The target is a phage tail assembly chaperone protein (E, or 41 or 14) from Rhodobacter, possibly a single domain of it.

Target sequence: MSRRGEGEAAFTFKGADYRLVIDFNALADFEDQIGENAFARLDRSLDVPLTAVEQRAFLWAALRDQHPQIDLRAAGKMVKAGRLAFRAALASFLAEPETGEEEEEEEGAGESGGGK

The binder is a nanobody with this starting sequence: QVQLVESGGGLVQAGGSLRLSCAASGFTVEKYLMHWYRQAPGKEREWVAAIMRGDDDTHYADSVKGRFTISRDNAKNTVYLQMNSLKPEDTAVYYCNVYRQKSEVGLESYWGQGTQVTVSS

Co-folded model of the target and the binder:
Amino acid sequence: MSRRGEGEAAFTFKGADYRLVIDFNALADFEDQIGENAFARLDRSLDVPLTAVEQRAFLWAALRDQHPQIDLRAAGKMVKAGRLAFRAALASFLAEPETGEEEEEEEGAGESGGGK
Amino acid sequence: QVQLVESGGGLVQAGGSLRLSCAASGFTVEKYLMHWYRQAPGKEREWVAAIMRGDDDTHYADSVKGRFTISRDNAKNTVYLQMNSLKPEDTAVYYCNVYRQKSEVGLESYWGQGTQVTVSS
């Protein structure tokens, strides 16, 4: 009973498309690589940024569902290209997107602001 | 403002039960992956349980499986941790936690003040 789209994002590297899937399996694979509970490490990352080893391990773990033949070293080459997609996938795994629909441009009353 | 307020801790004898509450404001708990953590004296904070957004799927640390149950009451915007068969090893401060996307740049972690659970033999 998985929710399609949650924890998923895509990126392009050297002309090919890759799909990330962050779910509890990906977290378990990451834990296996770093020897620490994934949620505890994510909390600490707000103060102590992930190391290069950890970043590639997370990206590798997120690639396994759709790209099981990509190994850690190959994932390491993709870290920079996949960084934003990884963050988007992680955020959508942790929370539903806030739909802060911008109503600022449509207050109706003579608001000032032009959305330029 | 995001706030998390834990309550329900206390002193209980081994084998007893407690139910912790985490009352949330500033966001809808149903839309977020919600967590319980605990920290015992002299130890690092450890993850205890999580409840998935939307579906009530639940996950637990091995040390508490079968004894603890995380749940959610969406009408009260509150998350619970039912703790049964308590052991002295469960003595800790228990914290409620949520991650939220603060902006396009990253995630922010929010914690309550914690509630003390003390299990005596």

The site on the target combines hydrophobic helix residues, including F24, F39, A91, F93, L94 and A95, with the charged D43 and R87 and an acidic loop beginning at E96. The starting nanobody meets it with all three CDR loops and several framework residues.

Numbering is sequential along each chain, with no antibody scheme applied. Below, target residues are marked as such, and all others belong to the binder. Every structure and outcome here is computed, with rankings that express how good the predicted interface looks and no experiment behind them.

What happens when V105T puts a hydroxyl in place of a methyl group in CDR3?

Result: The mutant ranks lower than the start. The backbone of V105 hydrogen-bonds to target R87, but with threonine the binder cannot be placed reliably, so there are no new contacts to explain the drop.

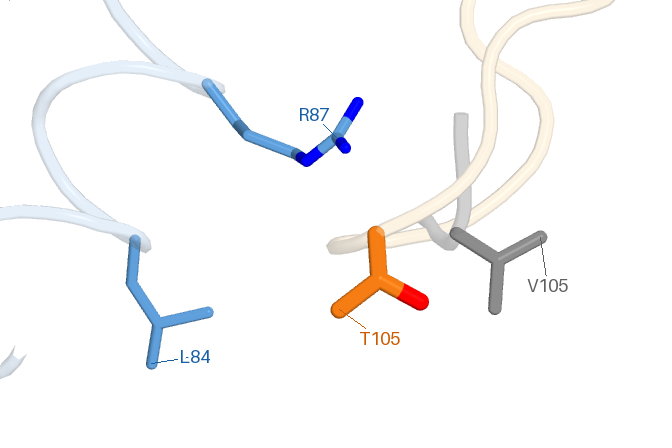
V105T with target L84 and R87, showing the old side chain in gray, the new one in orange and target residues in blue. Dashes in these pictures mark polar contacts in a single prediction; the text goes by what most predictions agree on, which may be fewer bonds.

How does H59N+R100G, with one substitution in CDR2 and one in CDR3, compare with the start?

Result: The calculation strongly disfavors it. H59 originally rests against target F24, while R100 has no lasting contact, and the mutant yields no trustworthy binding geometry. Lost ring packing or a floppier CDR3 could be responsible, but the pair does not separate them.

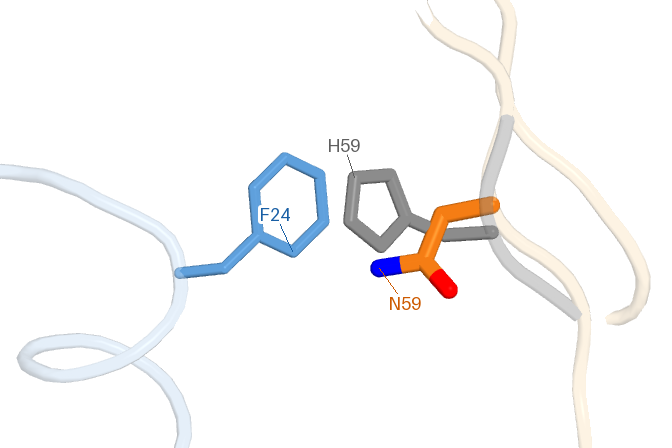
H59N with target F24.

Does L33I, an exchange of isomers in CDR1, make a difference?

Result: It ranks far lower. L33 fits against target F39, F93 and L94 and shares a backbone hydrogen bond with the last of these, whereas I33 gives no dependable pose. Branching closer to the backbone probably suits this hydrophobic patch poorly.

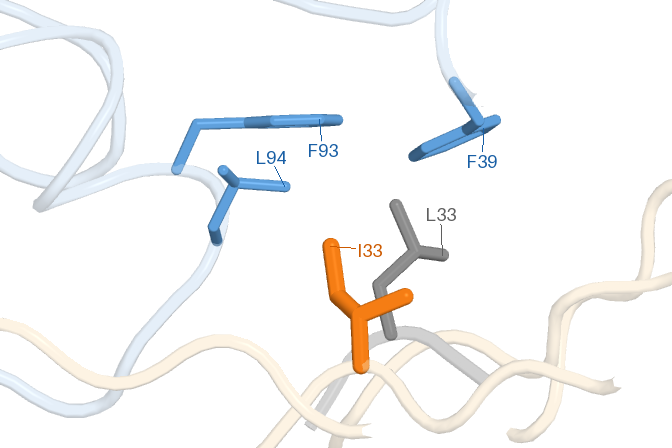
L33I with target F39, F93 and L94.

What does E104Y+G106L do by adding bulk to CDR3?

Result: The ranking is about level, and the start remains the running best. Y104 keeps the backbone hydrogen bond to target R87 and adds packing against target L84 and R87, while L106 finds no regular partner. In the shifted pose L33 gains target F24 and W47 loses target F39, so gains and losses may cancel.

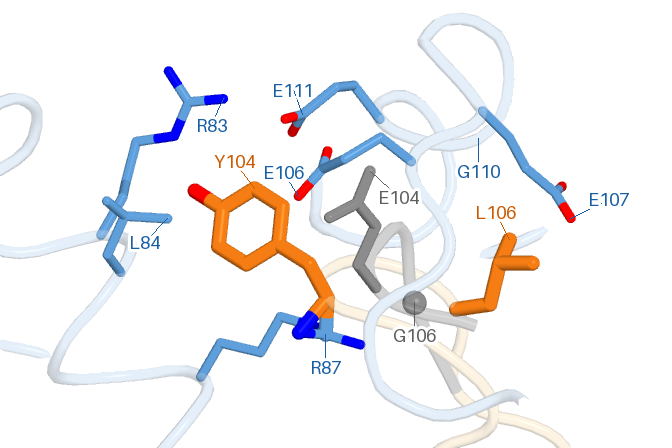
E104Y+G106L with nearby target residues, including R83, L84 and R87.

How does M52E+Q101I fare, making CDR2 more acidic and CDR3 more hydrophobic?

Result: It is favored by the calculation and becomes the running best. Where Q101 touches only target A91, I101 lies against target R87, L90, A91 and L94, and L107 also gains target L46. E52 keeps the methionine's contact with target F24 but loses target F93. Broader nonpolar packing along the helix is a plausible cause, although this mutant alone cannot assign the credit.

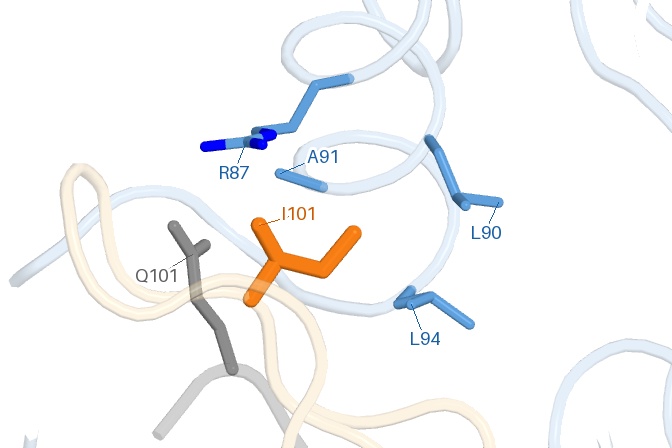
Q101I with target R87, L90, A91 and L94.

What follows when Y99T trades an aromatic ring in CDR3 for a short side chain?

Result: The mutant falls far below the running best. Y99 hydrogen-bonds to the backbone of target F39 and leans on target D43 and L94. T99 only grazes target L94, the pose moves, and I101 loses target R87. Threonine has a hydroxyl too, but apparently lacks the reach to use it here.

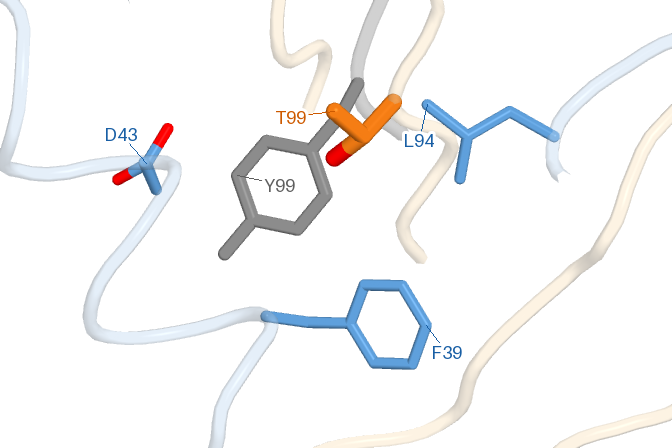
Y99T with target F39, D43 and L94.

Where does E52M+D55S land, restoring the methionine and removing two negative charges from CDR2?

Result: It ranks lower. M52 regains target F93 alongside target F24, and position 55 has no stable contact before or after. The pose shifts, however, and I101 parts from target R87. An extra hydrophobic contact need not improve the whole interface, though either substitution could be behind the drop.

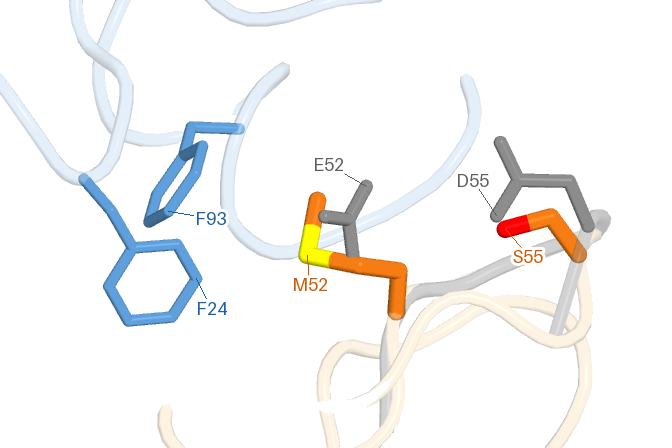
E52M+D55S with target F24 and F93, the old binder laid onto the new pose.

Does it matter if K31R exchanges one positive side chain for another in CDR1?

Result: The mutant ranks far higher, and K31R joins M52E+Q101I in the running best. R31 retains the lysine's packing and backbone hydrogen bond with target E96, adding a salt bridge to it and a hydrogen bond to the backbone of target P97. The broad guanidinium group, with its several hydrogen-bond donors, seems well suited to this acidic loop.

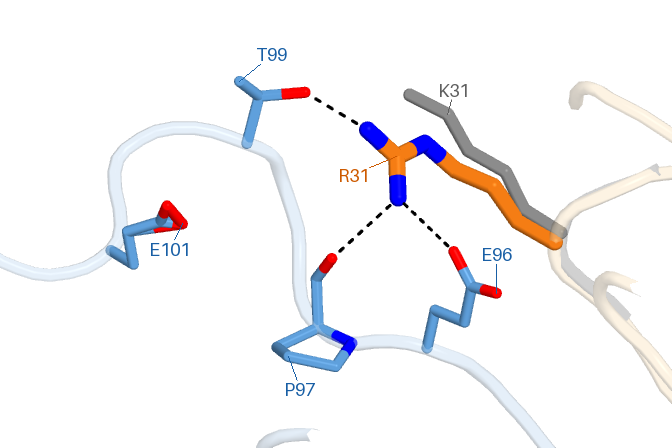
K31R with target E96, P97, T99 and E101.

What if I101K places a positive charge in CDR3?

Result: The ranking hardly changes, so I101 stays. Lysine gives up target R87, L90 and L94, keeps target A91, and reaches target A95 and E96, forming a salt bridge with the latter. As the pose shifts, the backbone pairing of R31 moves from target E96 to E98, and Y32 loses target A95. This looks like an even trade.

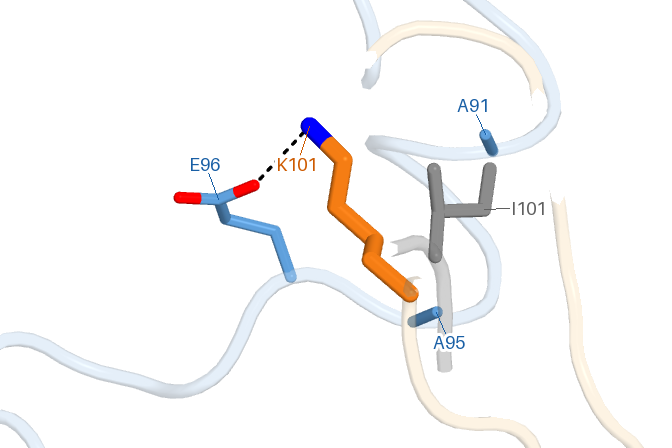
I101K with target A91, A95 and E96, the old binder laid onto the new pose.

How does the running best respond when L107V shortens a CDR3 side chain?

Result: This mutant is strongly disfavored. L107 sits against target L42 and L46, while V107 meets target L94 instead. The pose changes and Y99 loses a hydrogen bond to target D43, suggesting that leucine's length helps to hold this particular arrangement.

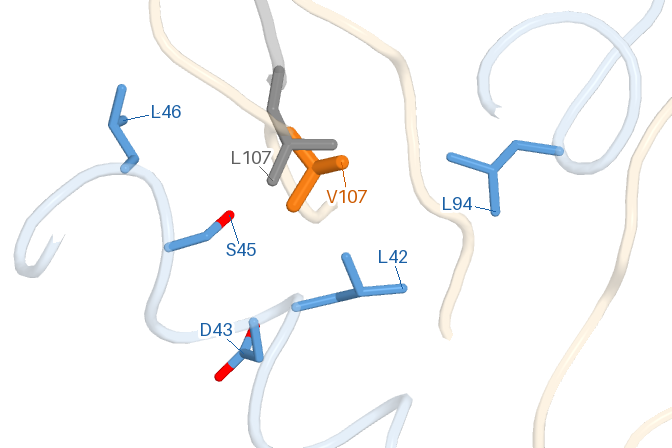
L107V with target L42, D43, S45, L46 and L94.

What comes of Y32A, which removes a ring from CDR1?

Result: The calculation disfavors it. Y32 covers target A95, whereas alanine makes no persistent contact. In the altered pose, R31 and L33 lose their backbone hydrogen bonds to target E96 and L94. Framework E44 and R45 gain salt bridges to target R44 and D43, but E44 also nears the like-charged target E36. The ring may help keep CDR1 aligned.

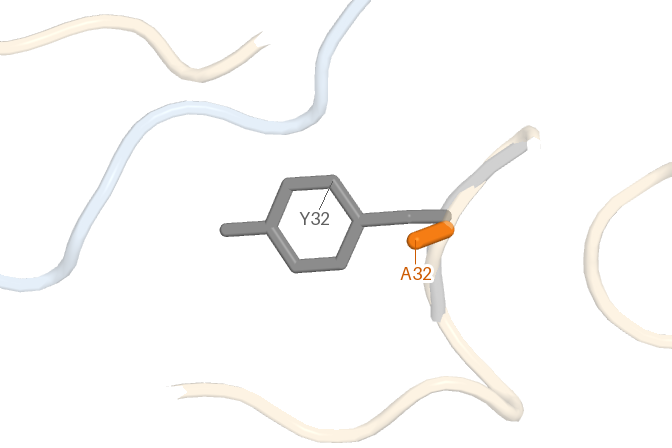
Y32A, the old binder laid onto the new pose, with no target residue close enough to draw.

How do the neighboring CDR3 substitutions G106D+L107V behave together?

Result: They rank far lower than the running best. D106 loses the glycine's faint touch on target R87, and V107 merely brushes target L46 and L94 in place of leucine's packing. R53 gains a salt bridge to target E6 in the shifted pose, but Y99 again loses its hydrogen bond to target D43.

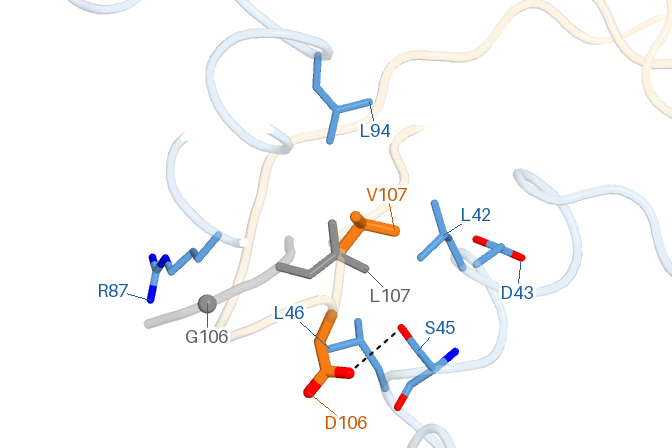
G106D+L107V with target L42, D43, S45, L46, R87 and L94.

And what does G106D do alone?

Result: It ranks lower. Both glycine and aspartate only skim target R87, so the contacts do not explain the difference.

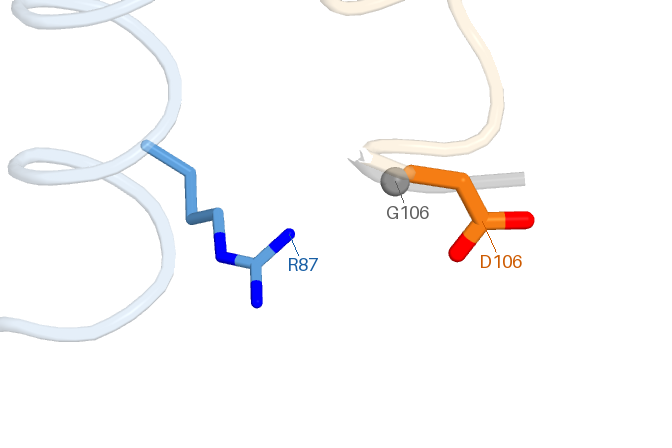
G106D with target R87, the old binder laid onto the new pose.

How does V105T fare now that the binder carries K31R+M52E+Q101I?

Result: It roughly ties with the running best and is not kept. V105 is only in marginal contact with target R87 here, and T105 has no consistent partner, while R53 picks up a salt bridge to target E6. In this background there seems to be little at position 105 to lose.

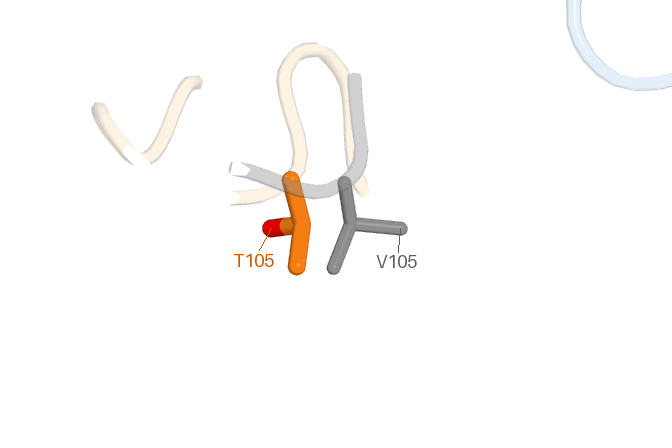
V105T, with no target residue near enough to be shown.

What is the effect of E52D+S109A, which trims side chains in CDR2 and CDR3?

Result: The pair is heavily disfavored by the calculation. D52 scarcely reaches target F24, against which E52 packs. A109 lacks the hydroxyl that bonds S109 to target D43, and only lightly touches target D43 and L46. R53 gains target F93, but either loss, or both, could outweigh that.

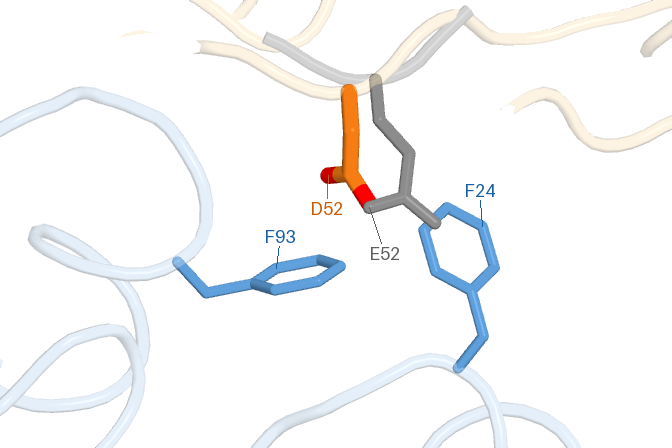
E52D with target F24 and F93.

Where does the CDR3 combination V105T+L107V rank?

Result: It ranks much lower. T105 drifts from target R87 to the fringe of target S45 and L50. V107 keeps target L42 and makes a backbone hydrogen bond to target S45, but loses target L46. The movement extends to the framework, where Y37 loses its hydrogen bond to target F39 and W47 leaves target N37, which probably adds to the cost.

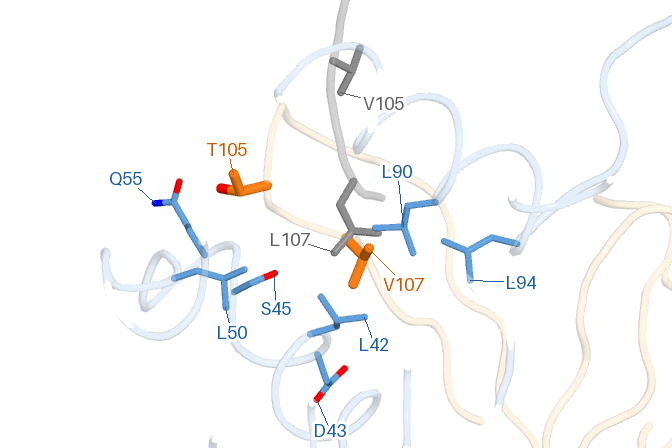
V105T+L107V with nearby target residues, including L42, S45 and L50.

What about another CDR3 pairing, I101K+V105T?

Result: The calculation has no clear preference, and the running best stands. K101 again exchanges isoleucine's helix contacts for target A95 and a salt bridge to target E96, while T105 settles against target R87 and A88. CDR1 slides along, R31 from target E96 to E98 and Y32 from target A95 to P97, much like the shift with I101K alone.

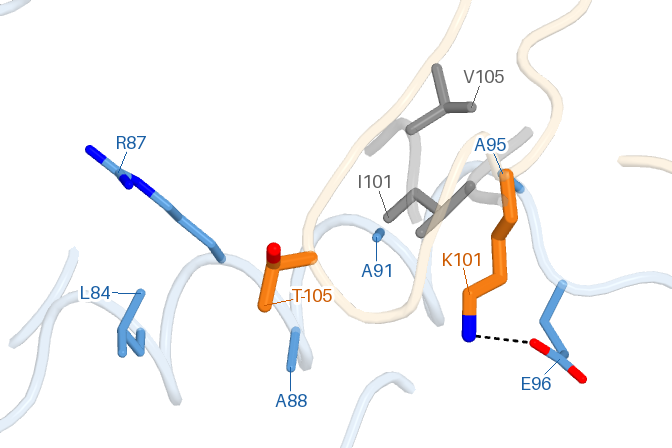
I101K+V105T with target L84, R87, A88, A91, A95 and E96, the old binder laid onto the new pose.

What happens with I101K+L107V, which adds a charge and shortens a side chain in the same loop?

Result: The mutant ranks higher, and both substitutions enter the running best. K101 leaves isoleucine's contacts for target A95 and the salt bridge to target E96, while position 107 moves from target L42 and L46 to target A91 and A95. R31 shifts to target E98 and E101, and Y32 to target P97.

Separately, I101K is neutral and L107V is strongly disfavored, so the gain belongs to the combination. A likely reading is that lysine draws the binder into a pose where valine fits over the small target alanines.

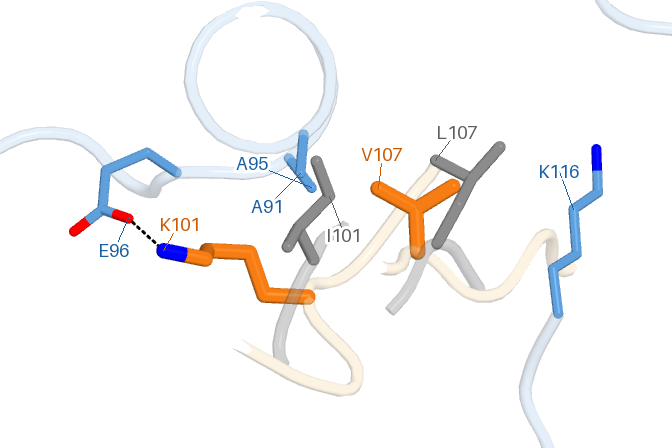
I101K+L107V with target A91, A95, E96 and K116, the old binder laid onto the new pose.

How does R31D+V105T compare, reversing a charge in CDR1 and adding a hydroxyl in CDR3?

Result: It ranks about the same and is not adopted. D31 keeps the backbone-to-backbone hydrogen bond with target E98 but loses arginine's other contacts, including packing along the loop and a salt bridge to target E103. T105 meets target R87 and A88 just as valine does, and V107 gains target L94. In this pose, the backbone at position 31 may matter more than its charge.

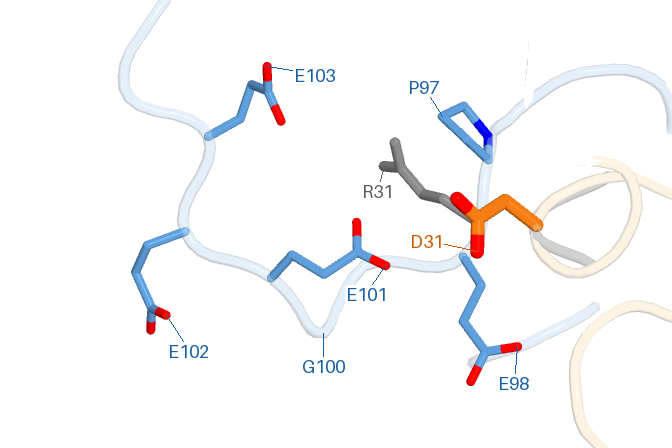
R31D with target P97, E98, G100, E101, E102 and E103.

The best design overall is K31R+M52E+Q101K+L107V. It ranks far higher than the start, and its interface is predicted with confidence.

Final sequence: QVQLVESGGGLVQAGGSLRLSCAASGFTVERYLMHWYRQAPGKEREWVAAIERGDDDTHYADSVKGRFTISRDNAKNTVYLQMNSLKPEDTAVYYCNVYRKKSEVGVESYWGQGTQVTVSS

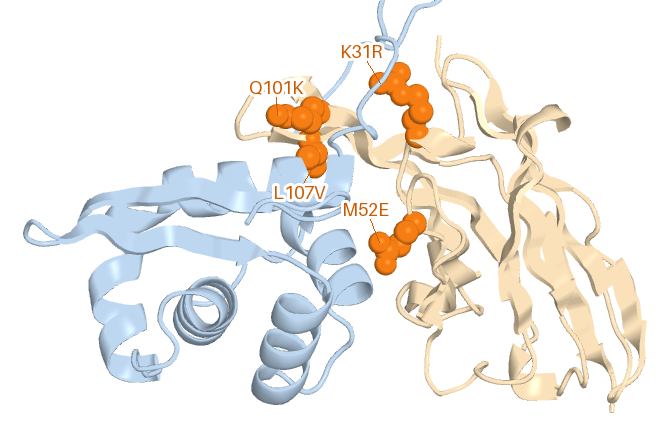
The final complex, with the target in pale blue, the binder in pale orange and the side chains that differ from the start as orange spheres.

The predictions favor a binder that covers the target's aromatic residues, with L33 against target F39 and F93, H35, Y37 and W47 around target F39, and E52 and H59 against target F24. They favor tyrosines at 32 and 99, which end up on target P97 and on target L94 and A95 respectively, while R45 and W111 meet target D43.

Along the target's acidic loop, they favor backbone pairing from position 31. Arginine there far outranks lysine in the earlier pose, although its charge appears dispensable in the final one. Positions 101 and 107 are best chosen together: leucine at 107 accepts either isoleucine or lysine at 101, but valine is favored only alongside the lysine, which bridges to target E96.

The predictions argue against isoleucine at 33, small replacements for either tyrosine, and aspartate at 106, as well as the pairs H59N+R100G, E52M+D55S and E52D+S109A.